Side-chain chemistry of a nanobody designed against toxin HicA

This site on toxin HicA from Cyanobacteriota posed a problem of mixed chemistry. Its leucines and isoleucines lay among acidic and basic residues, so a binder had to cover nonpolar surface while leaving nearby charges either paired or open to water.

Target sequence: MSNFPSVKAKDFIKVLEKLSFYLDRQKGSHAIYKDSHGKRVVVPIHSGKDLKQGTLMGMIQDIGIDKETFFELLGK

Starting nanobody (VHH) sequence: EVQLLESGGGEVQPGGSLRLSCAASGFTGSVYVMSWYRQAPGKQREWVSVITDGGVTLYAESVKGRFTISRDNAKNTLYLQMSSLRAEDTAVYYCTSPGYAAGGGSGYGRYWGQGTLVTVKP

Predicted complex (target, then binder):
């Protein structure tokens, strides 16, 4: 049984903003977010579509956090 | 092997203060986030606070203004300064961090300390 809530790009971006990432630039369907320490996360922007679970988990790990931390910060 | 070793728990009167510490070792590379959780008797474990290696901090609403998380990146040590303690703060407090273990072929994982008990007398 999965307890994995759906996450859209805008939900992921809210967590990035809580971690003080900012939008650096957007290239087509991809937004590049950076923090002040040089971490970079590429967010696929597909309005209204949920991020696939594998893509989401990879993005979470690229920040340097885990699933538990991510969902605590998201508030779901 | 990763180790997270909490200390600083004890008994305190309401309104009192305690400072918890957690020494982390055994991770490969930088530890981006370190967190405190707590578990009161008969309750689910709950998130308390998180700090990034860049100093970004976030707190559960129940502890904002009373607890301060900090870290010493050079020592890989996490702290929680608790003040204005209340009976509902009584819990085992856990240090936790996700990361990669040194010397391993293991992937990314979350590691927990054994916990330190904080008792606020009623």
């Amino acid at each position: 049984m999965s307890n994995f809530p759906s996450v859209k790009a805008k939900d992921f971006i809210k967590v990035l903003e809580k971690l003080s990432f900012y939008l650096d630039r957007q290239k087509g369907s991809h937004a590049i977010y950076k923090d002040s320490h040089g971490k970079r996360v590429v967010v696929p922007i597909h309005s209204g579509k949920d991020l696939k679970q594998g893509t989401l988990m990879g993005m979470i790990q690229d920040i340097g956090i885990d699933k538990e931390t991510f969902f605590e910060l998201l508030g779901k | 092997e990763v180790q997270l070793l909490e200390s600083g728990g004890g008994e305190v009167q309401p309104g009192g203060s305690l400072r918890l510490s957690c020494a982390a070792s055994g991770f490969t590379g930088s530890v981006y986030v370190m967190s405190w959780y707590r578990q009161a008797p008969g309750k689910q474990r709950e998130w308390v606070s998180v700090i990034t290696d860049g100093g970004v901090t976030l707190y559960a609403e129940s502890v904002k203004g009373r607890f301060t998380i900090s870290r010493d990146n050079a020592k890989n040590t996490l702290y929680l300064q608790m003040s204005s303690l209340r009976a509902e703060d009584t819990a085992v407090y856990y240090c936790t961090s996700p990361g990669y273990a040194a010397g391993g072929g293991s992937g990314y994982g979350r590691y927990w300390g054994q916990g330190t008990l904080v008792t606020v007398k009623p």

All structures and effects on binding were computed from a model's assessment of the predicted interface, and none was measured. Residues were numbered sequentially along each chain, without an antibody scheme.

At the start, binder Tyr32, Val33 and Pro98 gathered around target Ile65. Binder Val56 and Leu58 covered target Lys18, Leu19 and Leu73, while binder Trp47 lay against target Glu72 and binder Arg110 paired with target Asp66 and Glu68. Each round mutated the best binder so far, termed the incumbent.

(1) Mutating proline 98 to glutamine rendered the binder neither more nor less potent in the prediction. This CDR3 position stayed against target Ile65 and Asp66 and gained hydrogen bonds to Thr69 and the Asp66 backbone. The pose shifted, however, and losses such as the contact of binder Val33 with target Ile65 may have offset the gains. The starting design remained the incumbent.

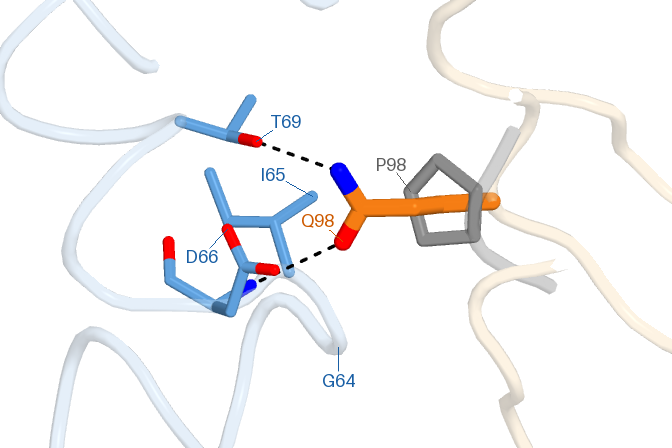
Proline 98 to glutamine near target Ile65, Asp66 and Thr69, with the old binder overlaid on the new pose (old side chain gray, new orange, target blue). These views use one predicted model apiece and draw its polar contacts as dashes; only those that persist from model to model count as bonds in the text.

(2) When glycine 54 to glutamine and proline 98 to asparagine were combined, the binder was predicted to bind worse. Gly54 in CDR2 had only grazed target His37, whereas Pro98 had rested on target Ile65 and Asp66. The variant could not be placed reliably, leaving the cause unresolved, and was dropped.

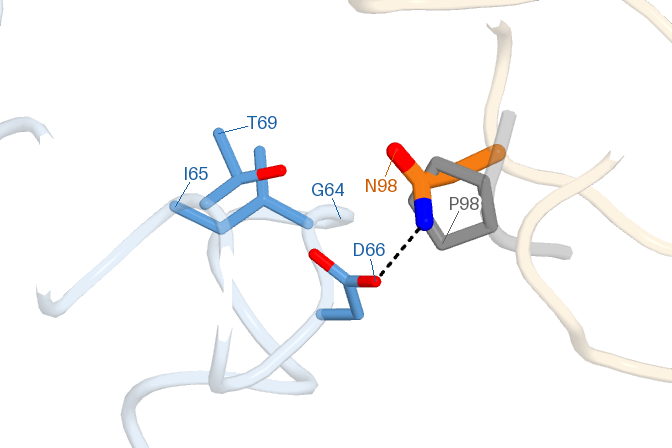
Proline 98 to asparagine near target Ile65, Asp66 and Thr69.

(3) With aspartate 53 to glutamate and proline 98 to isoleucine, predicted affinity rose. Asp53 in CDR2 had lacked a steady partner, but the longer Glu53 hydrogen-bonded to target His37. Ile98 kept target Ile65 and exchanged Asp66 for Thr69. In the shifted pose, binder Tyr37, Val50 and Thr52 engaged target Glu72, Leu73 and Leu19, respectively, while binder Val33 and Val56 left their former partners. Neither mutation could be credited alone, and both entered the incumbent.

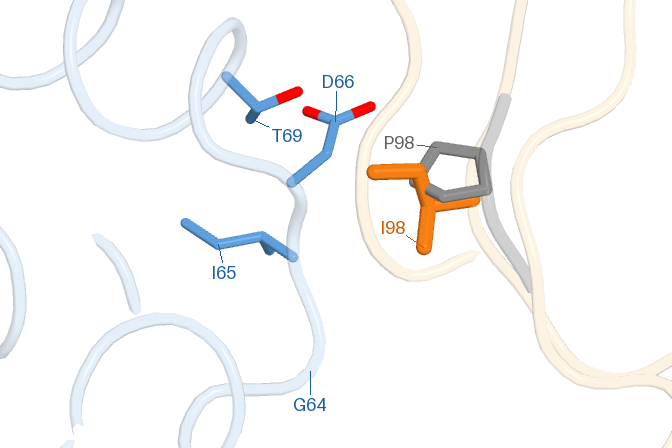
Proline 98 to isoleucine near target Ile65 and Thr69, with the old binder overlaid on the new pose.

(4) In the calculation, serine 35 to threonine with valine 50 to asparagine appeared to compromise binding. Ser35 in CDR1 had brushed target Glu72, and Val50 in CDR2 had met target Leu73. No dependable pose emerged, though an amide plausibly suited that leucine less well than valine did. Neither was kept.

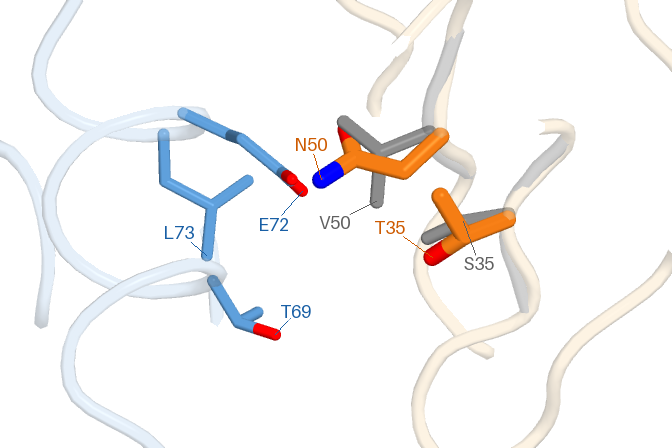
Serine 35 to threonine and valine 50 to asparagine near target Glu72 and Leu73, overlaid on the earlier pose.

(5) Valine 50 to phenylalanine with arginine 110 to tyrosine left the binder far less potent in the model. Arg110 in CDR3 had formed a salt bridge with target Asp66 and a hydrogen bond to Thr69. Tyrosine lacked the charge, and phenylalanine may have crowded target Leu73, but the pose was too uncertain to tell. The incumbent stood.

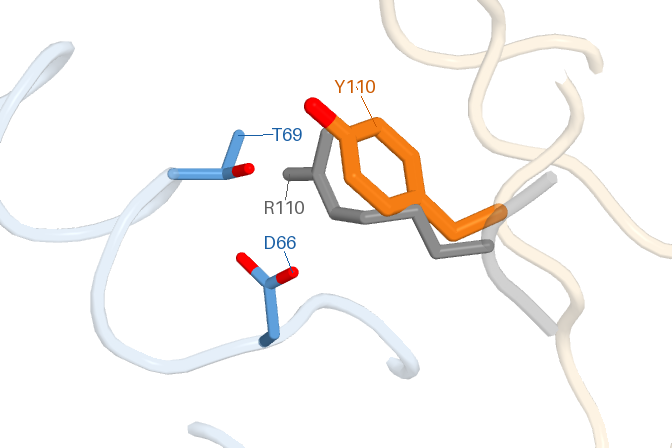
Arginine 110 to tyrosine near target Asp66 and Thr69.

(6) Given isoleucine 98 to leucine and arginine 110 to lysine, the binder was expected to bind worse. Lys110 retained arginine's partners and added a salt bridge to target Glu68. However, Leu98 lost target Thr69, and binder Thr52 left target Leu19. Close packing may have mattered more than another charge pair, and the variant was set aside.

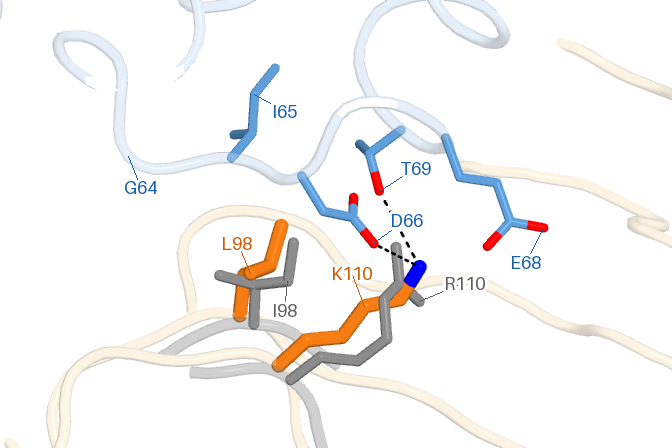
Isoleucine 98 to leucine and arginine 110 to lysine near target Ile65, Asp66, Glu68 and Thr69.

(7) With tyrosine 32 to glutamate and threonine 52 to alanine, computed affinity fell sharply. Tyr32 in CDR1 had spanned target Leu19, His37, Lys39 and Ile65, and Thr52 in CDR2 had also touched Leu19. No reliable pose was found, but replacing a ring with a charge beside nonpolar residues was probably costly. Both mutations were discarded.

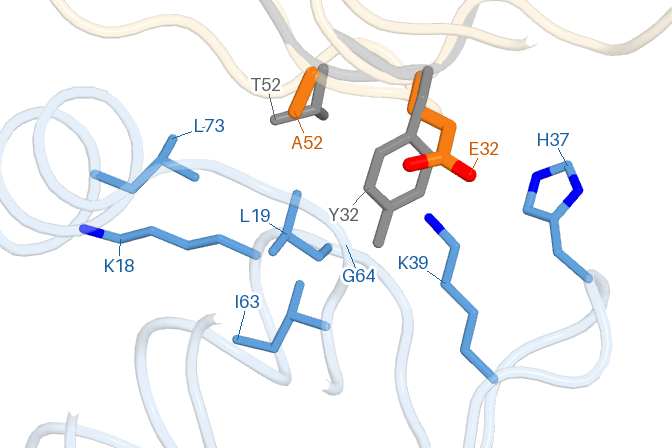
Tyrosine 32 to glutamate and threonine 52 to alanine near target Leu19, His37 and Lys39, overlaid on the earlier pose.

(8) As modelled, threonine 52 to phenylalanine with arginine 110 to lysine appeared to weaken binding. The pose moved: Phe52 met target Lys18 and Leu73 instead of Leu19, and Lys110 paired with target Glu72 instead of Asp66. Binder Val50 left target Leu73, and binder Glu53 lost its hydrogen bond to target His37. New contacts from binder Tyr32 and Tyr100 apparently did not compensate, and the incumbent stayed.

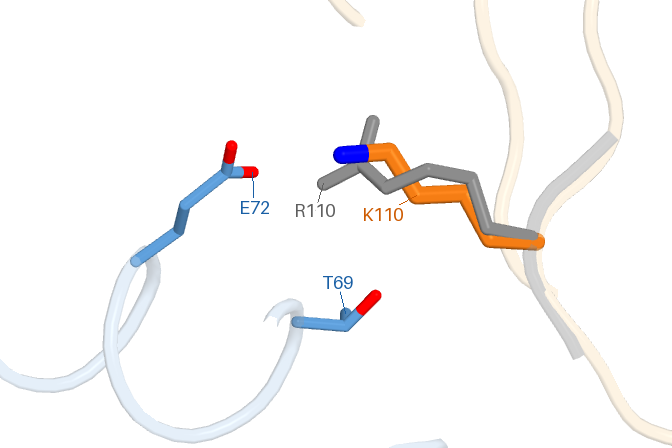
Arginine 110 to lysine near target Thr69 and Glu72, with the old binder overlaid on the new pose.

(9) Tyrosine 32 to asparagine with isoleucine 98 to arginine was predicted to render the binder far less potent. Both original side chains had covered target Ile65, which polar replacements would presumably shield poorly. The variant had no trustworthy pose and was dropped.

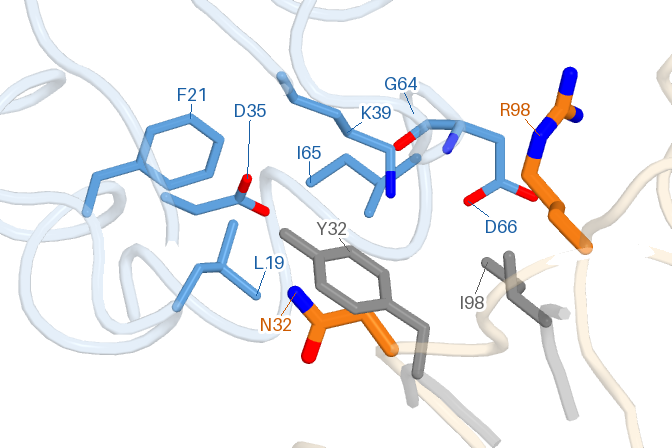
Tyrosine 32 to asparagine and isoleucine 98 to arginine near target Leu19, Lys39 and Ile65.

(10) After mutation of tyrosine 108 to lysine, the binder was expected to bind about equally well. This CDR3 position still touched target Gly64 but no longer hydrogen-bonded to its backbone, suggesting that neither the ring nor that bond was essential. The incumbent kept tyrosine.

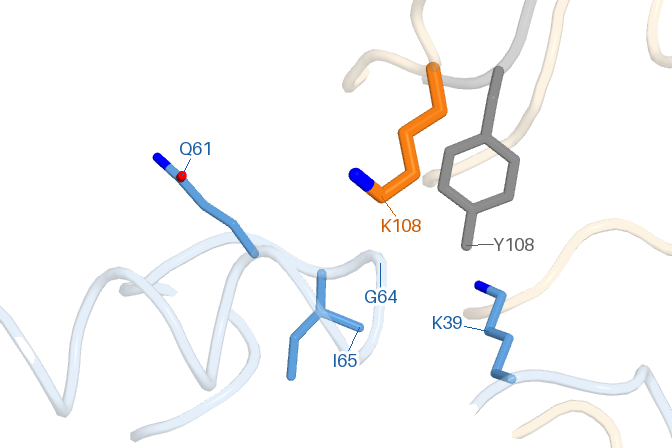
Tyrosine 108 to lysine near target Lys39, Gln61 and Gly64.

(11) With glutamate 53 to glutamine, predicted affinity declined. Glu53 had hydrogen-bonded to target His37, whereas the variant could not be positioned with confidence. Because glutamine preserved the length but removed the charge, the carboxylate seemed to matter, and glutamate was retained.

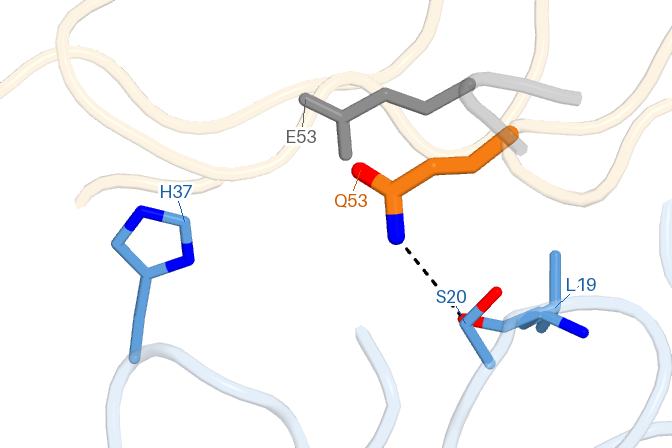
Glutamate 53 to glutamine near target Leu19, Ser20 and His37.

(12) By computation, valine 50 to proline with leucine 58 to arginine appeared to impair binding severely. Both CDR2 residues had rested on target Leu73. Proline may have distorted the backbone, or arginine may have put charge on a nonpolar patch, but no firm pose distinguished these possibilities. Neither was kept.

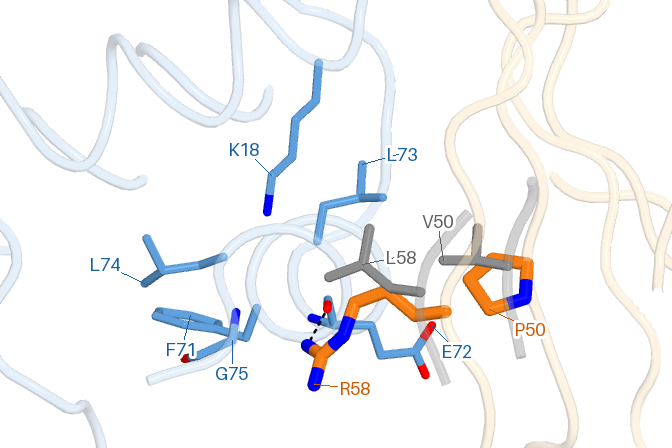
Valine 50 to proline and leucine 58 to arginine near target Lys18, Glu72 and Leu73.

(13) The valine 56 to glutamate variant was predicted to associate less readily than the incumbent. This CDR2 position touched target Lys18 before and after, but glutamate formed no salt bridge, and binder Tyr108 lost its packing against target Gly64. The carboxylate may have shed water without gaining a partner. Valine stayed.

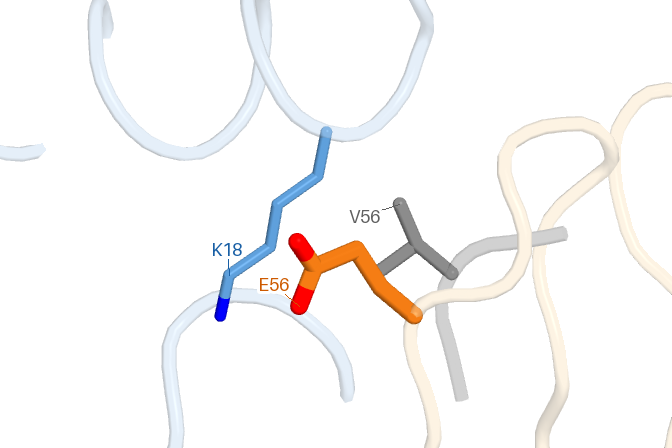
Valine 56 to glutamate near target Lys18.

(14) Valine 33 to isoleucine rendered the binder far more potent in the prediction. Val33 in CDR1 had touched target Thr69, and isoleucine reached Ile65 as well. Neighboring binder Tyr32 gained contact with target Gly64 and a hydrogen bond to the Ile63 backbone, although binder Thr52 left target Leu19. The added carbon probably filled a gap and helped seat the tyrosine. This variant became the incumbent.

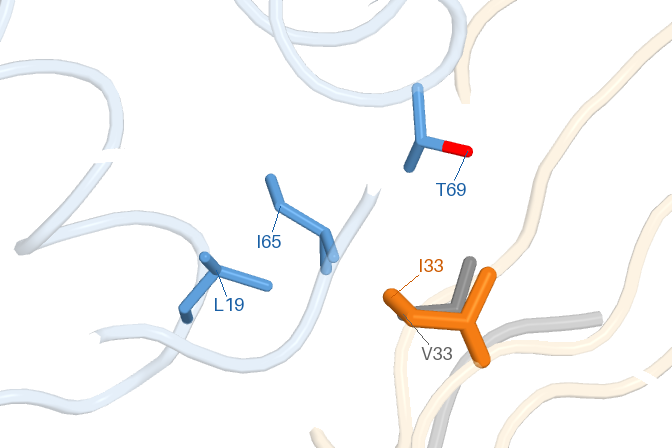
Valine 33 to isoleucine near target Leu19, Ile65 and Thr69.

(15) When tyrosine 32 to glutamate accompanied arginine 110 to proline, the binder was expected to bind far worse. The pair removed both the ring over target Ile65 and the charge facing target Asp66. Either loss could have explained the absence of a credible pose, and the incumbent stood.

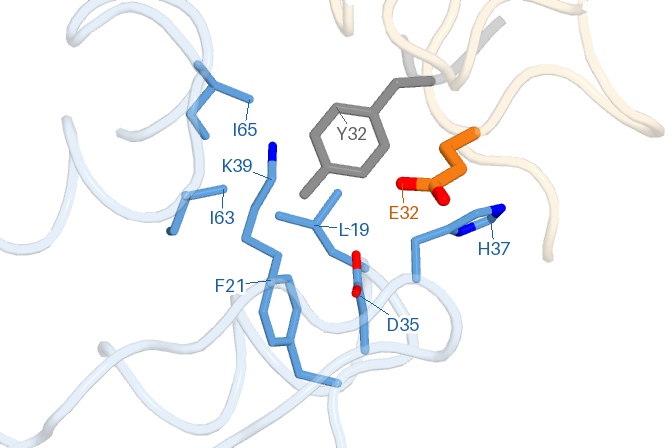
Tyrosine 32 to glutamate near target Leu19, Lys39, Ile63 and Ile65.

(16) With tyrosine 32 to tryptophan and arginine 110 to aspartate, modelled affinity dropped steeply. Tryptophan lacked the hydroxyl suited to bonding with the target Ile63 backbone, and aspartate probably repelled target Asp66, arginine's former partner. With an uncertain pose and simultaneous changes, tryptophan could not be judged alone. Both were discarded.

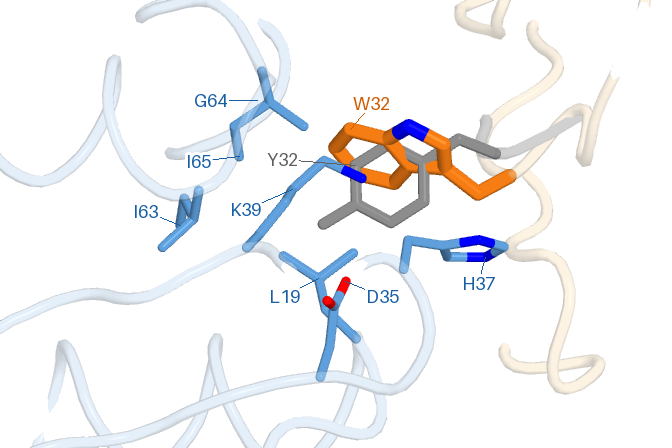
Tyrosine 32 to tryptophan near target Lys39, Ile63 and Ile65, overlaid on the earlier pose.

(17) In the calculation, leucine 58 to valine appeared to boost binding. Both side chains lay against target Leu73, and the contacts did not explain the gain. Valine was carried into the incumbent.

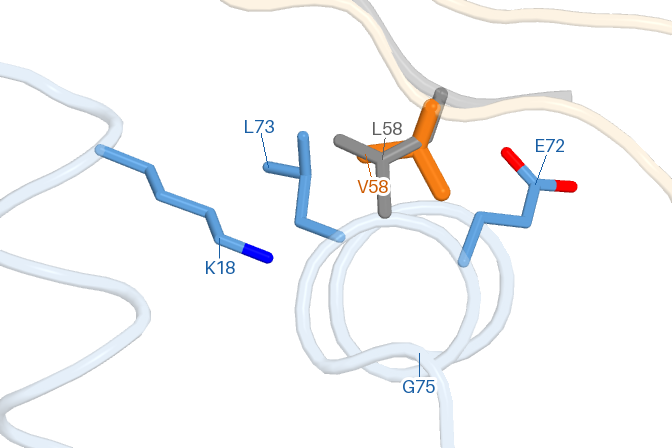
Leucine 58 to valine near target Lys18, Glu72 and Leu73.

(18) The variant combining isoleucine 33 to tyrosine and tyrosine 100 to arginine was predicted to associate far less readily than the incumbent. Ile33 had fitted against target Ile65 and Thr69, while Tyr100 in CDR3 had no consistent partner. Crowding at position 33 was therefore plausible, though no reliable pose confirmed it. Neither mutation was kept.

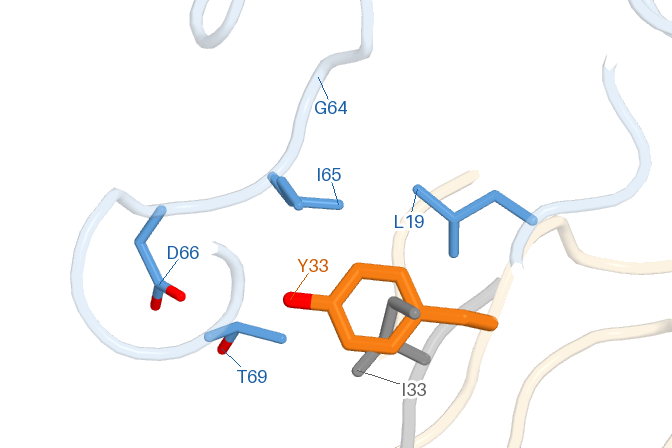
Isoleucine 33 to tyrosine near target Leu19, Ile65 and Thr69.

(19) Isoleucine 33 to leucine left the binder far less potent in the model. Leucine only skimmed target Leu19, Ile65 and Thr69, and binder Tyr32 lost its hold on target Ile63 and Gly64, despite new binder contacts with target His37 and Lys39. Since the side chains were isomers, branching probably determined the fit. Isoleucine was retained.

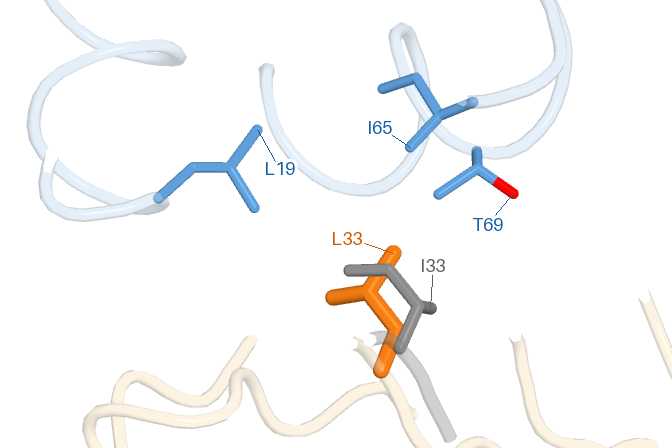
Isoleucine 33 to leucine near target Leu19, Ile65 and Thr69.

The best design came from round 17 and combined valine 33 to isoleucine, aspartate 53 to glutamate, leucine 58 to valine and proline 98 to isoleucine. Its interface was modelled with confidence, and it was predicted to bind far better than the start.

Final sequence: EVQLLESGGGEVQPGGSLRLSCAASGFTGSVYIMSWYRQAPGKQREWVSVITEGGVTVYAESVKGRFTISRDNAKNTLYLQMSSLRAEDTAVYYCTSIGYAAGGGSGYGRYWGQGTLVTVKP

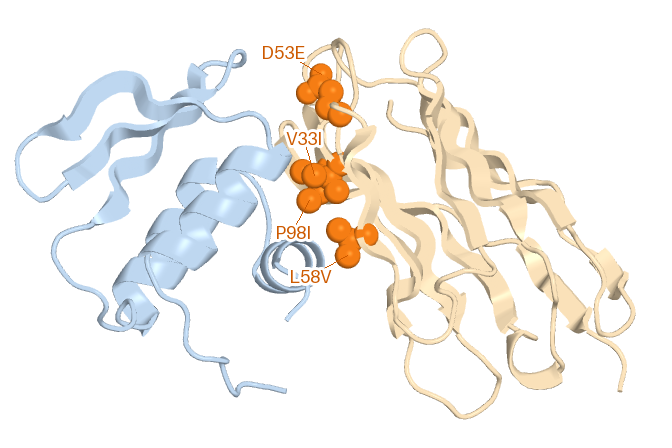
The final complex, with the target pale blue, the binder pale orange and side chains that differ from the start as orange spheres.

Overall, the predictions favored a closely fitted nonpolar cluster around target Ile65, formed by binder Tyr32, Ile33 and Ile98. The evidence was clearest at position 33, where isoleucine far surpassed both valine and leucine. Target Leu73 was best served by compact valines at binder positions 50 and 58. Around these patches, the favored design placed binder Glu53 at target His37, binder Arg110 at target Asp66 and Thr69, and binder framework residues Tyr37 and Trp47 at target Glu72. Binder position 108 tolerated lysine.

Single mutations argued against leucine at binder position 33, glutamine at 53 and glutamate at 56. The predictions also disfavored replacing binder Tyr32, Val50 or Arg110, although these were changed only in paired mutations. Added hydrogen bonds or salt bridges did not reliably improve predicted binding when packing was lost elsewhere.